# A nanobody and an actinomycete substrate-binding domain

Let's begin with the surface our nanobody covers. It belongs to a substrate-binding domain-containing protein from Actinomycetes, and it consists of strands bearing mostly nonpolar side chains, bordered by loops with several charged ones.

Here is the target, possibly one domain of a longer protein: MSGERAMRRLLERRPDVDAVLAASDQMAVGALGALRRAGRRVPDDVAVVGFDDAPVARQVRPRLTTVRQPAEDLGARLARELRACTGGRPNTERGVVLRTKLIIRESG

And here is the starting nanobody: QVQLVESGGGLVQPGGRLRLSCAASGFTSPPHAAQWYRQSPGTERELVAAILRPLGLTDYGDSVKGRFTISRDNAKTTVYLEMNSLKPEDTATYYCSAYHGTRQYWGRGTQVTVSS

Computed backbone of the complex, before any changes:
């Protein structure tokens, strides 16, 4: 549900988006579907990064680049929705880093 | 042809500093991720640092957090590893790696030796 619809709305608002950070791997999978229907290639046109390193991250194509948190850090993770990045610009800070692990695959 | 070339390795005293560079050529578009790995004889190659192109997300091996910084230039042709407060256990061959599409590419490595 939400990931695909959110991605479609994002494309309407920001057709120049070239990277998306999804709040979960499930939302990222929805985004992949919306991007495919819109004719956008992942990662070549739009990079997609998920969150959680759930089993689905290894099951989809392209396989999801994602972020894994240790179990003790899972509480109170603020809801992070799909966030658009243009021109490869992250947030200006060094990133809000908990003891997370970046799991690089093919999506982003 | 695609090529990753590391430079900047050498011999340095404990507590010293080095800056490694990885020059990328032959890619048709910027790689979406770049990484530094290291390997000592008899050990598995381990991740030292990673950076994603579009989001600027970084990650570091636990033993180097706070001492090493990965970065890249805006042209995305060179990736750097700033190494500070070097320790003997940082002695290793350091390899640059990059993802472009679904493929991972590797450099030949550069030696870093930390010794009195």
């Amino acid at each position: 549900m939400s990931g695909e619809r959110a991605m479609r709305r994002l494309l309407e608002r920001r057709p120049d988006v070239d990277a998306v950070l999804a709040a979960s791997d499930q939302m990222a999978v929805g985004a992949l579907g919306a991007l495919r229907r819109a004719g956008r290639r992942v990662p070549d046109d739009v990079a997609v990064v998920g969150f959680d390193d759930a089993p689905v991250a290894r099951q989809v194509r392209p396989r999801l680049t994602t972020v894994r948190q240790p179990a003790e850090d899972l509480g109170a993770r603020l809801a992070r929705e799909l966030r658009a990045c243009t021109g490869g610009r992250p947030n200006t800070e060094r990133g809000v880093v908990l003891r997370t692990k970046l799991i690089i695959r093919e999506s982003g | 042809q695609v090529q990753l070339v590391e430079s900047g390795g050498g011999l340095v005293q404990p507590g010293g500093r080095l800056r490694l560079s990885c020059a990328a050529s032959g890619f048709t578009s910027p790689p979406h991720a770049a990484q530094w790995y290291r390997q000592s004889p008899g050990t598995e190659r381990e991740l030292v640092a990673a950076i994603l192109r579009p989001l600027g997300l970084t990650d570091y091996g636990d033993s180097v957090k706070g001492r090493f910084t990965i970065s890249r230039d805006n042209a995305k042709t060179t990736v750097y590893l700033e190494m500070n407060s070097l320790k003997p256990e940082d002695t290793a061959t350091y390899y640059c790696s990059a993802y472009h599409g679904t493929r991972q590419y590797w450099g030949r490595g550069t030696q870093v030796t930390v010794s009195s």

Residues are numbered sequentially along each chain, with no antibody numbering scheme. Every structure and outcome here is a computational prediction, untested by experiment.

At the start, the binder's CDR1 and CDR3 loops meet the target's C-terminal stretch, from Ile104 to Gly108, while CDR2 spreads across target residues including Ala19, Leu21 and Leu102. We compare each variant with the incumbent, the best design so far.

## The strands and the C-terminal stretch

We start with p.His32Leu/p.Asp59His, which is predicted to bind more loosely than the incumbent. Binder His32 rests against target Pro43, Glu106 and Gly108, hydrogen-bonding to the Gly108 backbone, while binder Asp59 meets target Lys101 and bonds to the Leu102 backbone. The variant cannot be placed reliably. Losing polar anchors is a plausible cause, but we can't divide the blame between the edits.

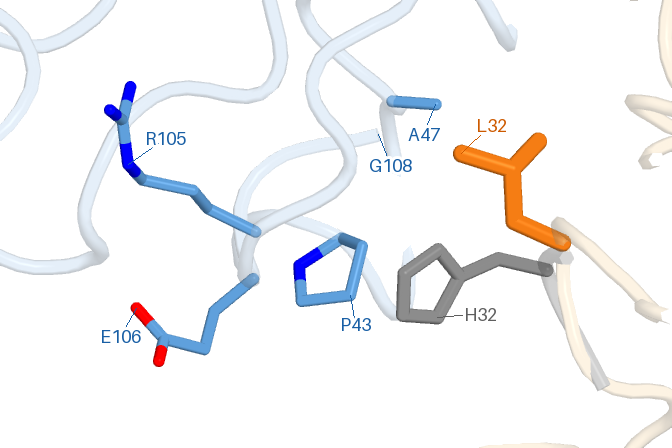
The p.His32Leu edit laid onto the earlier pose near target Pro43, Glu106 and Gly108, with the old side chain gray, the new one orange and target residues blue. Throughout, dashed lines are the polar contacts of just the one model drawn; the text follows the consensus of the predictions, so the two can differ.

The binder with p.Ile51Val is a comparable hit to the incumbent in the prediction. Neither side chain at this CDR2 position keeps a steady hold on the target, so trimming one carbon presumably leaves the interface undisturbed. We keep isoleucine.

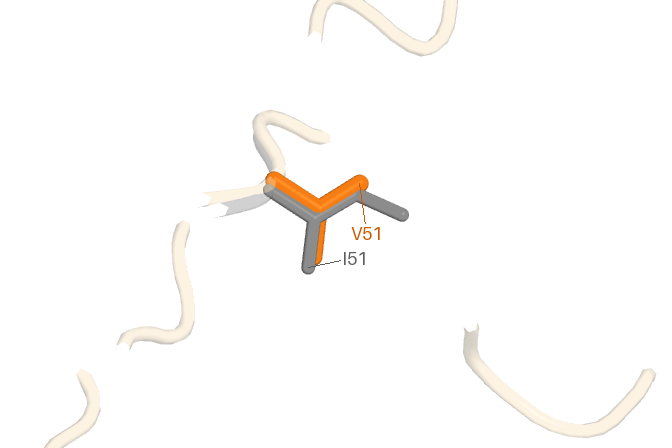
The p.Ile51Val edit, with no target residue close enough to draw.

The pair p.Leu55Phe/p.Tyr99Arg boosts predicted affinity. In CDR2, Leu55 touches target Leu21 and Cys85; phenylalanine keeps both and adds Ala19 and Val20, as a broad ring might on a nonpolar surface. In CDR3, position 99 trades tyrosine's contact with target Ile104 for a salt bridge to Glu106. Binder Leu57 also settles against target Leu102. This variant alone can't tell us which edit matters, and both go into the new incumbent.

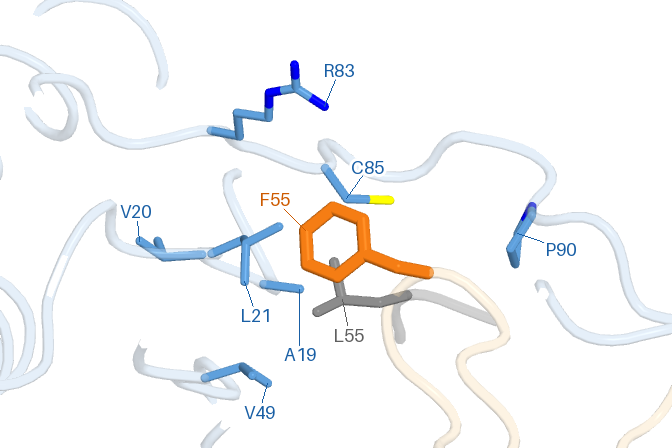
The p.Leu55Phe edit among target Ala19, Val20, Leu21, Val49 and Cys85.

With p.His32Tyr/p.Thr102Asp, the nanobody is expected to bind far more loosely, and no dependable pose emerges. Tyrosine may be too bulky for histidine's place between target Pro43 and Gly108. Binder Thr102 only grazes target Glu106, but an aspartate could put like charges together. For now, either edit could be responsible.

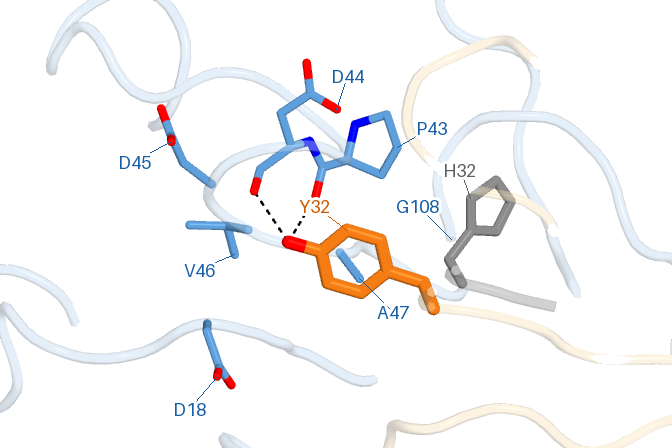
The p.His32Tyr edit near target Pro43, Asp44, Ala47 and Gly108.

The binder with p.Asp59Thr is a weaker predicted hit. In the incumbent, this CDR2 aspartate forms a salt bridge with target Lys101 as well as its hydrogen bond to the Leu102 backbone. Threonine still touches Leu102 but makes neither bond, and binder Leu57 loses its contact too. New contacts with target Val49 and Val97 don't compensate, which suggests that the carboxylate is doing real work.

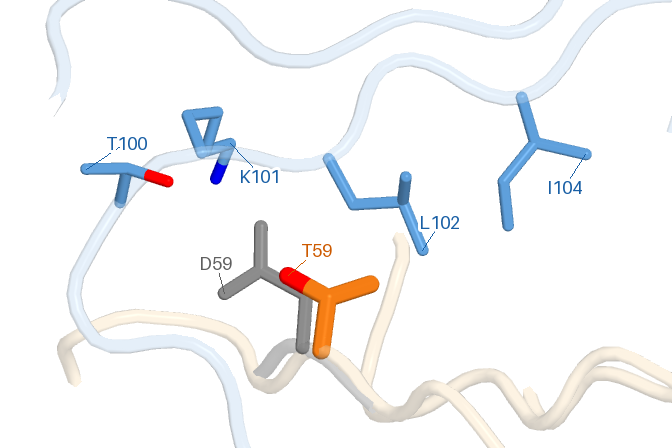
The p.Asp59Thr edit beside target Thr100, Lys101, Leu102 and Ile104.

## Around target Asp18 and Asp44

The p.Ser29Tyr edit leaves predicted affinity about where it is. Serine at this CDR1 position has no regular partner, whereas tyrosine reaches target Asp44, lying against it and forming a hydrogen bond. Elsewhere, binder Arg53 pairs with target Asp18, and binder Phe55 exchanges target Ala19 for Arg83. The gains and the loss may offset each other, and the incumbent stays.

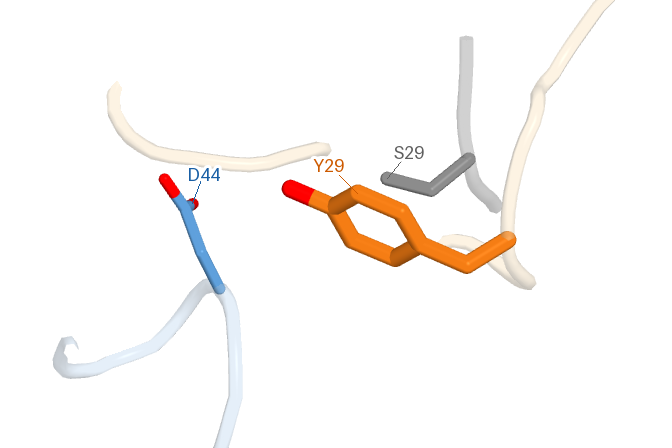
The p.Ser29Tyr edit beside target Asp44.

Now p.Pro54Asp, which is predicted to bind far more tightly. Proline at this CDR2 position contacts target Ala47. Aspartate leans on Ala19 and sits near Asp18, a like charge that we would normally count against it. Binder Leu52 gains a contact with target Val49, so perhaps the loop seats better, but the contacts don't explain so large a gain. This becomes the incumbent.

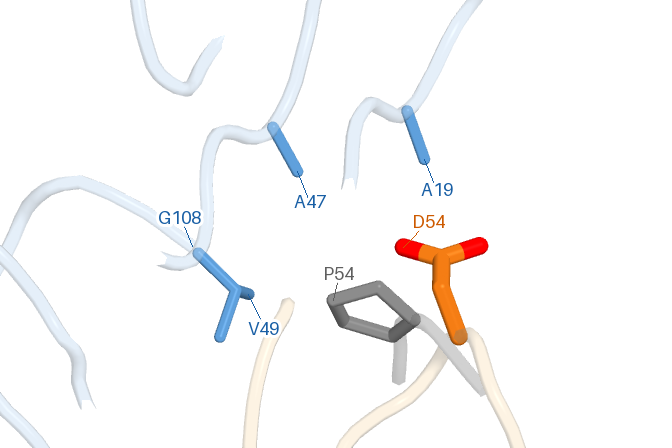
The p.Pro54Asp edit near target Ala19, Ala47, Val49 and Gly108.

The binder with p.Arg99Tyr, which restores the starting residue in CDR3, is a comparable hit by prediction. In this comparison both side chains lie against target Ile104. Since arginine can be reverted at little cost, Phe55 looks the likelier source of the earlier paired gain, although the background has since changed. Arg99 stays in the binder.

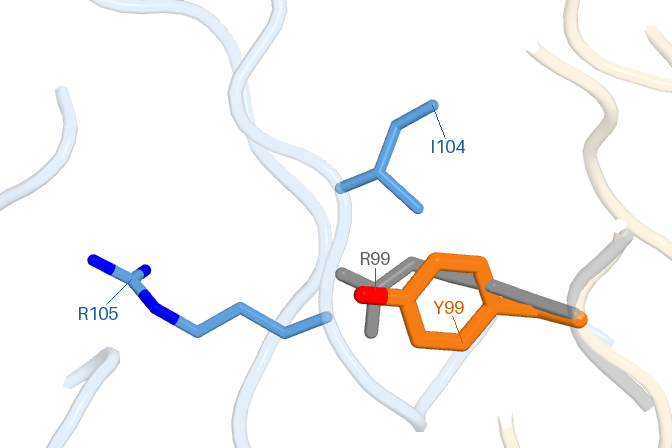
The p.Arg99Tyr edit near target Ile104 and Arg105, with the old binder laid onto the new pose.

We return to p.Ser29Tyr, now with Asp54 in the binder, and the edit boosts predicted affinity. Again tyrosine supplies the contact and hydrogen bond with target Asp44 that serine lacks, but this time nothing else shifts. That may be why the added bond pays off, and it shows how an edit's value can depend on its background. Tyr29 joins the incumbent.

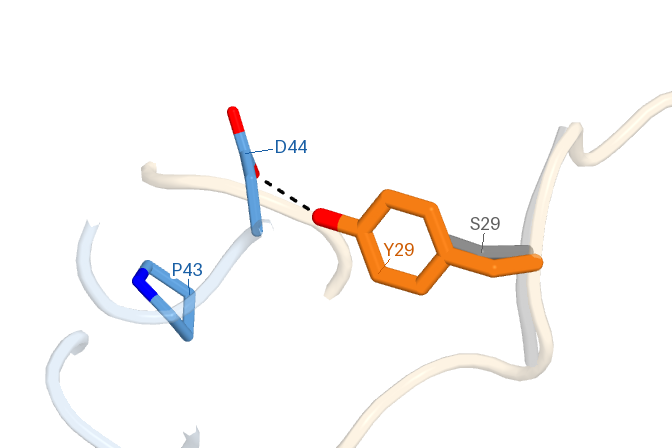
The p.Ser29Tyr edit next to target Pro43 and Asp44.

With p.Asp54Arg/p.Thr102Ala, modelled binding is looser. Arginine seems a natural match for an acidic rim, and it does hydrogen-bond to the backbones of target Asp18, Asp44 and Asp45. But the pose moves: binder Leu52 leaves target Val49, and binder His32 switches its backbone bond from target Gly108 to Arg105. Alanine at binder position 102 also keeps little contact with target Glu106, so we can't assign the loss to one edit.

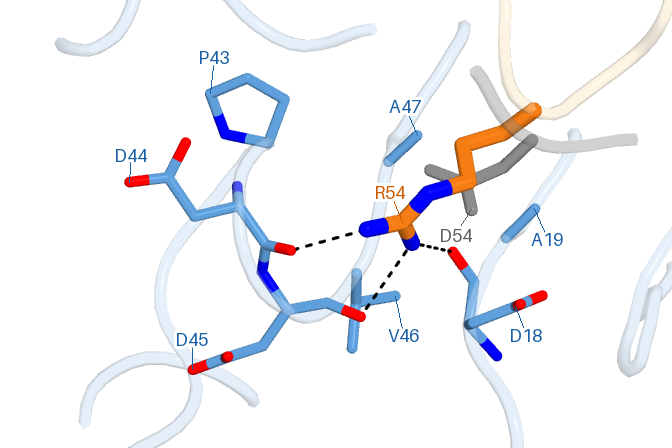
The p.Asp54Arg edit among target Asp18, Ala19, Asp44, Asp45 and Ala47.

The binder with p.Asp54Ala is a weaker predicted hit. Alanine removes the like charge near target Asp18, yet only skims Ala19, Ala47 and Val49. The pose shifts here too, and despite some new contacts, binder Leu52 loses target Val49 and Thr65, while binder Ala33 loses target Ile104. Of the residues tried at position 54, only aspartate goes with Leu52 reaching Val49, so I infer that it helps position the loop.

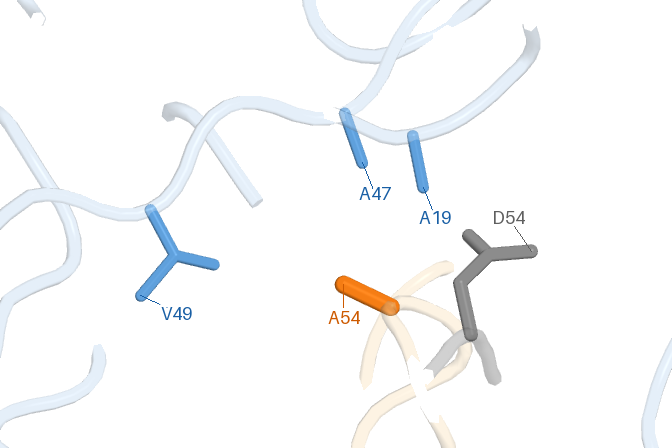
The p.Asp54Ala edit near target Ala19, Ala47 and Val49, with the old binder laid onto the new pose.

## The patch at target Leu102 and Ile104

The pair p.Leu52Ala/p.Leu57Met severely compromises predicted affinity. Binder Leu52, in CDR2, nestles among target Val49, Thr65, Leu102 and Ile104, and alanine just brushes the last two. Methionine at position 57 keeps leucine's contact with target Leu102 and extends to Val49 and Val67, but that extra reach doesn't rescue the variant.

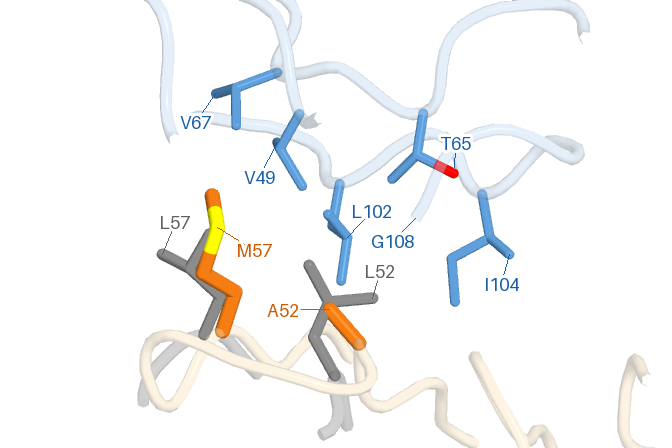
The p.Leu52Ala/p.Leu57Met edits among target Val49, Thr65, Val67, Leu102 and Ile104.

On its own, p.Leu52Ala is also predicted to bind far more loosely, so this edit is enough to account for a large loss. Alanine retains only glancing contact with target Leu102 and Gly108. A methyl group probably can't fill the nonpolar space that leucine's branched side chain occupies.

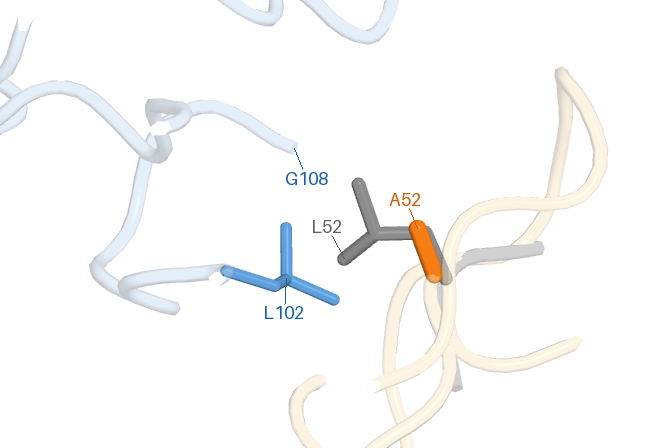
The p.Leu52Ala edit near target Leu102 and Gly108, with the old binder laid onto the new pose.

The binder with p.Leu52Ala/p.Arg99Tyr is a far weaker predicted hit. Alanine again makes little contact. Tyrosine spreads over target Ile104, Arg105 and Glu106, without the salt bridge that the incumbent's arginine makes to Glu106. Binder Arg53 picks up contacts, while binder His32 lets go of target Glu106 and Gly108. The missing leucine is the likely main cause.

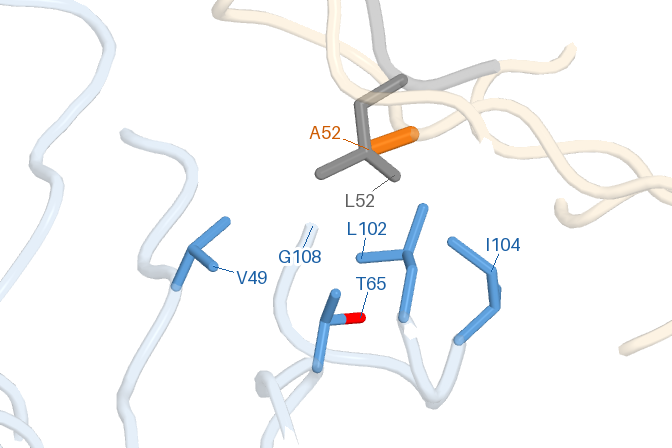
The p.Leu52Ala edit near target Val49, Thr65, Leu102, Ile104 and Gly108.

The pair p.Ala50Val/p.Arg99Tyr compromises predicted affinity. Binder Ala50, in CDR2, hardly reaches target Ile104, whereas valine presses against both Leu102 and Ile104. But binder Gln35 loses its own contact with Ile104, which hints at crowding. Tyrosine at position 99 stays on target Ile104 and gives up the salt bridge to Glu106.

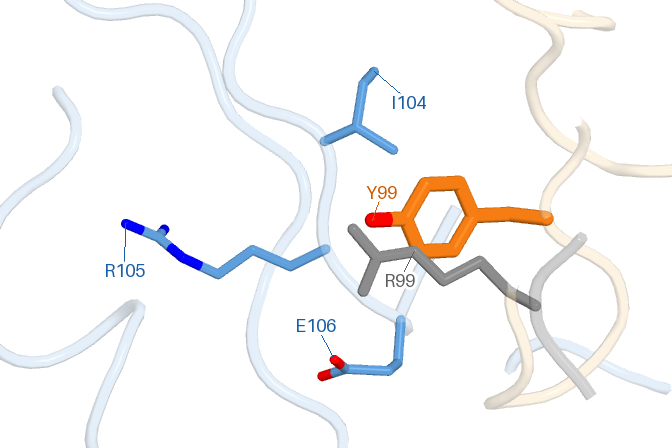
The p.Arg99Tyr edit beside target Ile104, Arg105 and Glu106.

Taken alone on this incumbent, p.Arg99Tyr is predicted to bind about equally well. The salt bridge to target Glu106 goes and the contact with Ile104 remains, so the bridge seems dispensable. That points to Val50 as the problem in the previous variant. The incumbent keeps its alanine and its arginine.

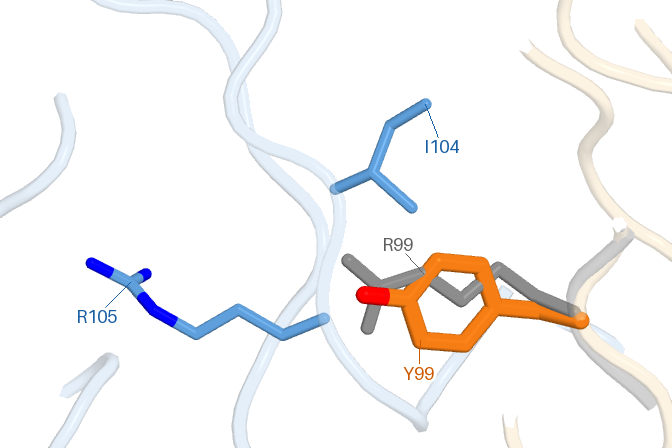
The p.Arg99Tyr edit near target Ile104 and Arg105, with the old binder laid onto the new pose.

## The edges at target Asp18 and Glu106

The binder with p.Arg53Ser is a far weaker hit in the prediction. This CDR2 arginine makes only light contact with target Asp18 and Ala47; serine has no lasting contact, and binder His32 slips off target Glu106. Those changes hardly explain the size of the loss. Arginine might support the loop, or offset the negative charges of binder Asp54 and target Asp18, but that is conjecture.

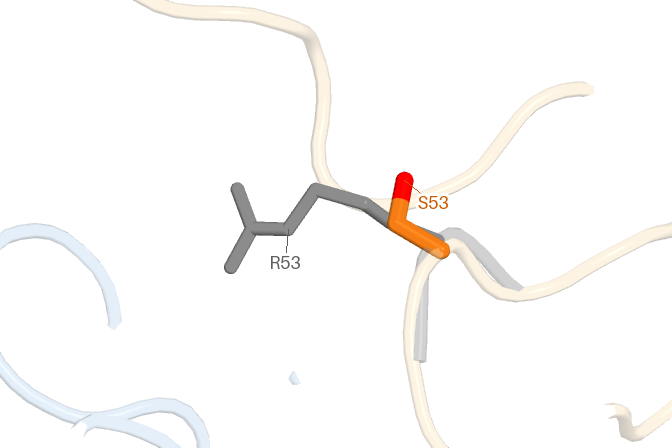
The p.Arg53Ser edit, with the old binder laid onto the new pose and no target residue close enough to draw.

The p.Thr102Asp edit spares predicted affinity. Threonine in CDR3 rests against target Glu106, while aspartate makes only marginal contact, perhaps keeping the two charges apart. Although the background differs, this makes Tyr32 the likelier culprit in the earlier p.His32Tyr/p.Thr102Asp variant. We keep threonine.

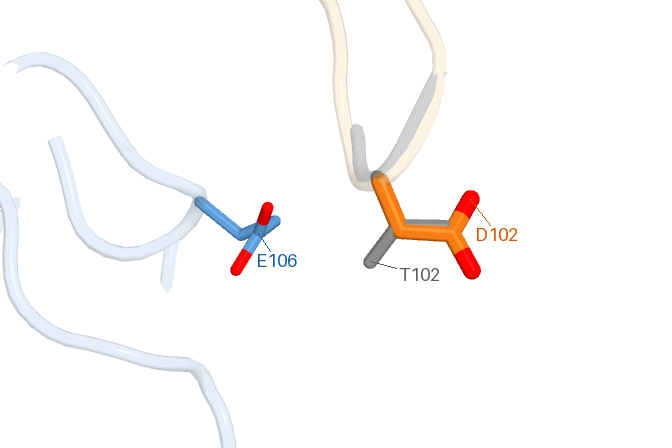
The p.Thr102Asp edit beside target Glu106, with the old binder laid onto the new pose.

## The interface as a whole

The best design overall carries p.Ser29Tyr/p.Pro54Asp/p.Leu55Phe/p.Tyr99Arg. It is predicted to bind far more tightly than the starting nanobody, with a confidently modelled interface.

Here is its sequence: QVQLVESGGGLVQPGGRLRLSCAASGFTYPPHAAQWYRQSPGTERELVAAILRDFGLTDYGDSVKGRFTISRDNAKTTVYLEMNSLKPEDTATYYCSARHGTRQYWGRGTQVTVSS

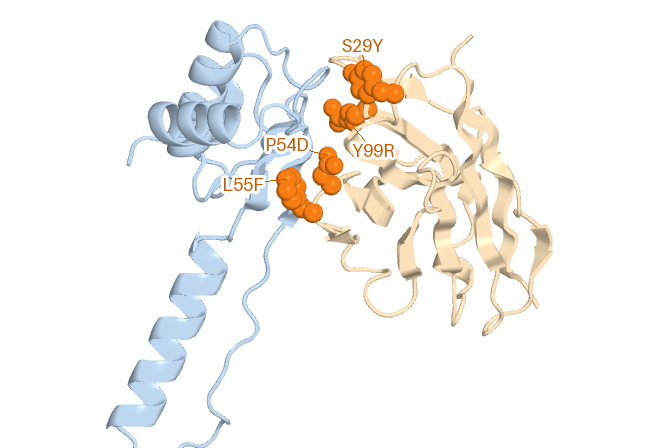
The whole final complex, with the target pale blue, the binder pale orange and the side chains that differ from the start as orange spheres.

So what does this target want from a binder? The predictions favor filling its nonpolar surface from CDR2: leucine at binder position 52 against target Val49, Thr65, Leu102 and Ile104, and probably phenylalanine at 55 over target Ala19, Val20 and Leu21. Beside them, they favor a small residue at 50, and Arg53 with Asp54, a pair whose value the contacts alone would not reveal.

Around that center, they favor well-placed polar groups: binder Asp59 for target Lys101 and the Leu102 backbone, binder Tyr29 for target Asp44 once Asp54 is present, and probably binder His32 for the target's Gly108 backbone, though that histidine is never edited alone. Binder positions 51, 99 and 102 tolerate the alternatives tested singly.

The predictions argue against shrinking binder Leu52 or Arg53, replacing either Asp54 or Asp59, and adding bulk at 50 or 32. Extra contacts or a better-looking charge match are not enough here, especially when the binder's existing contacts slip as they appear.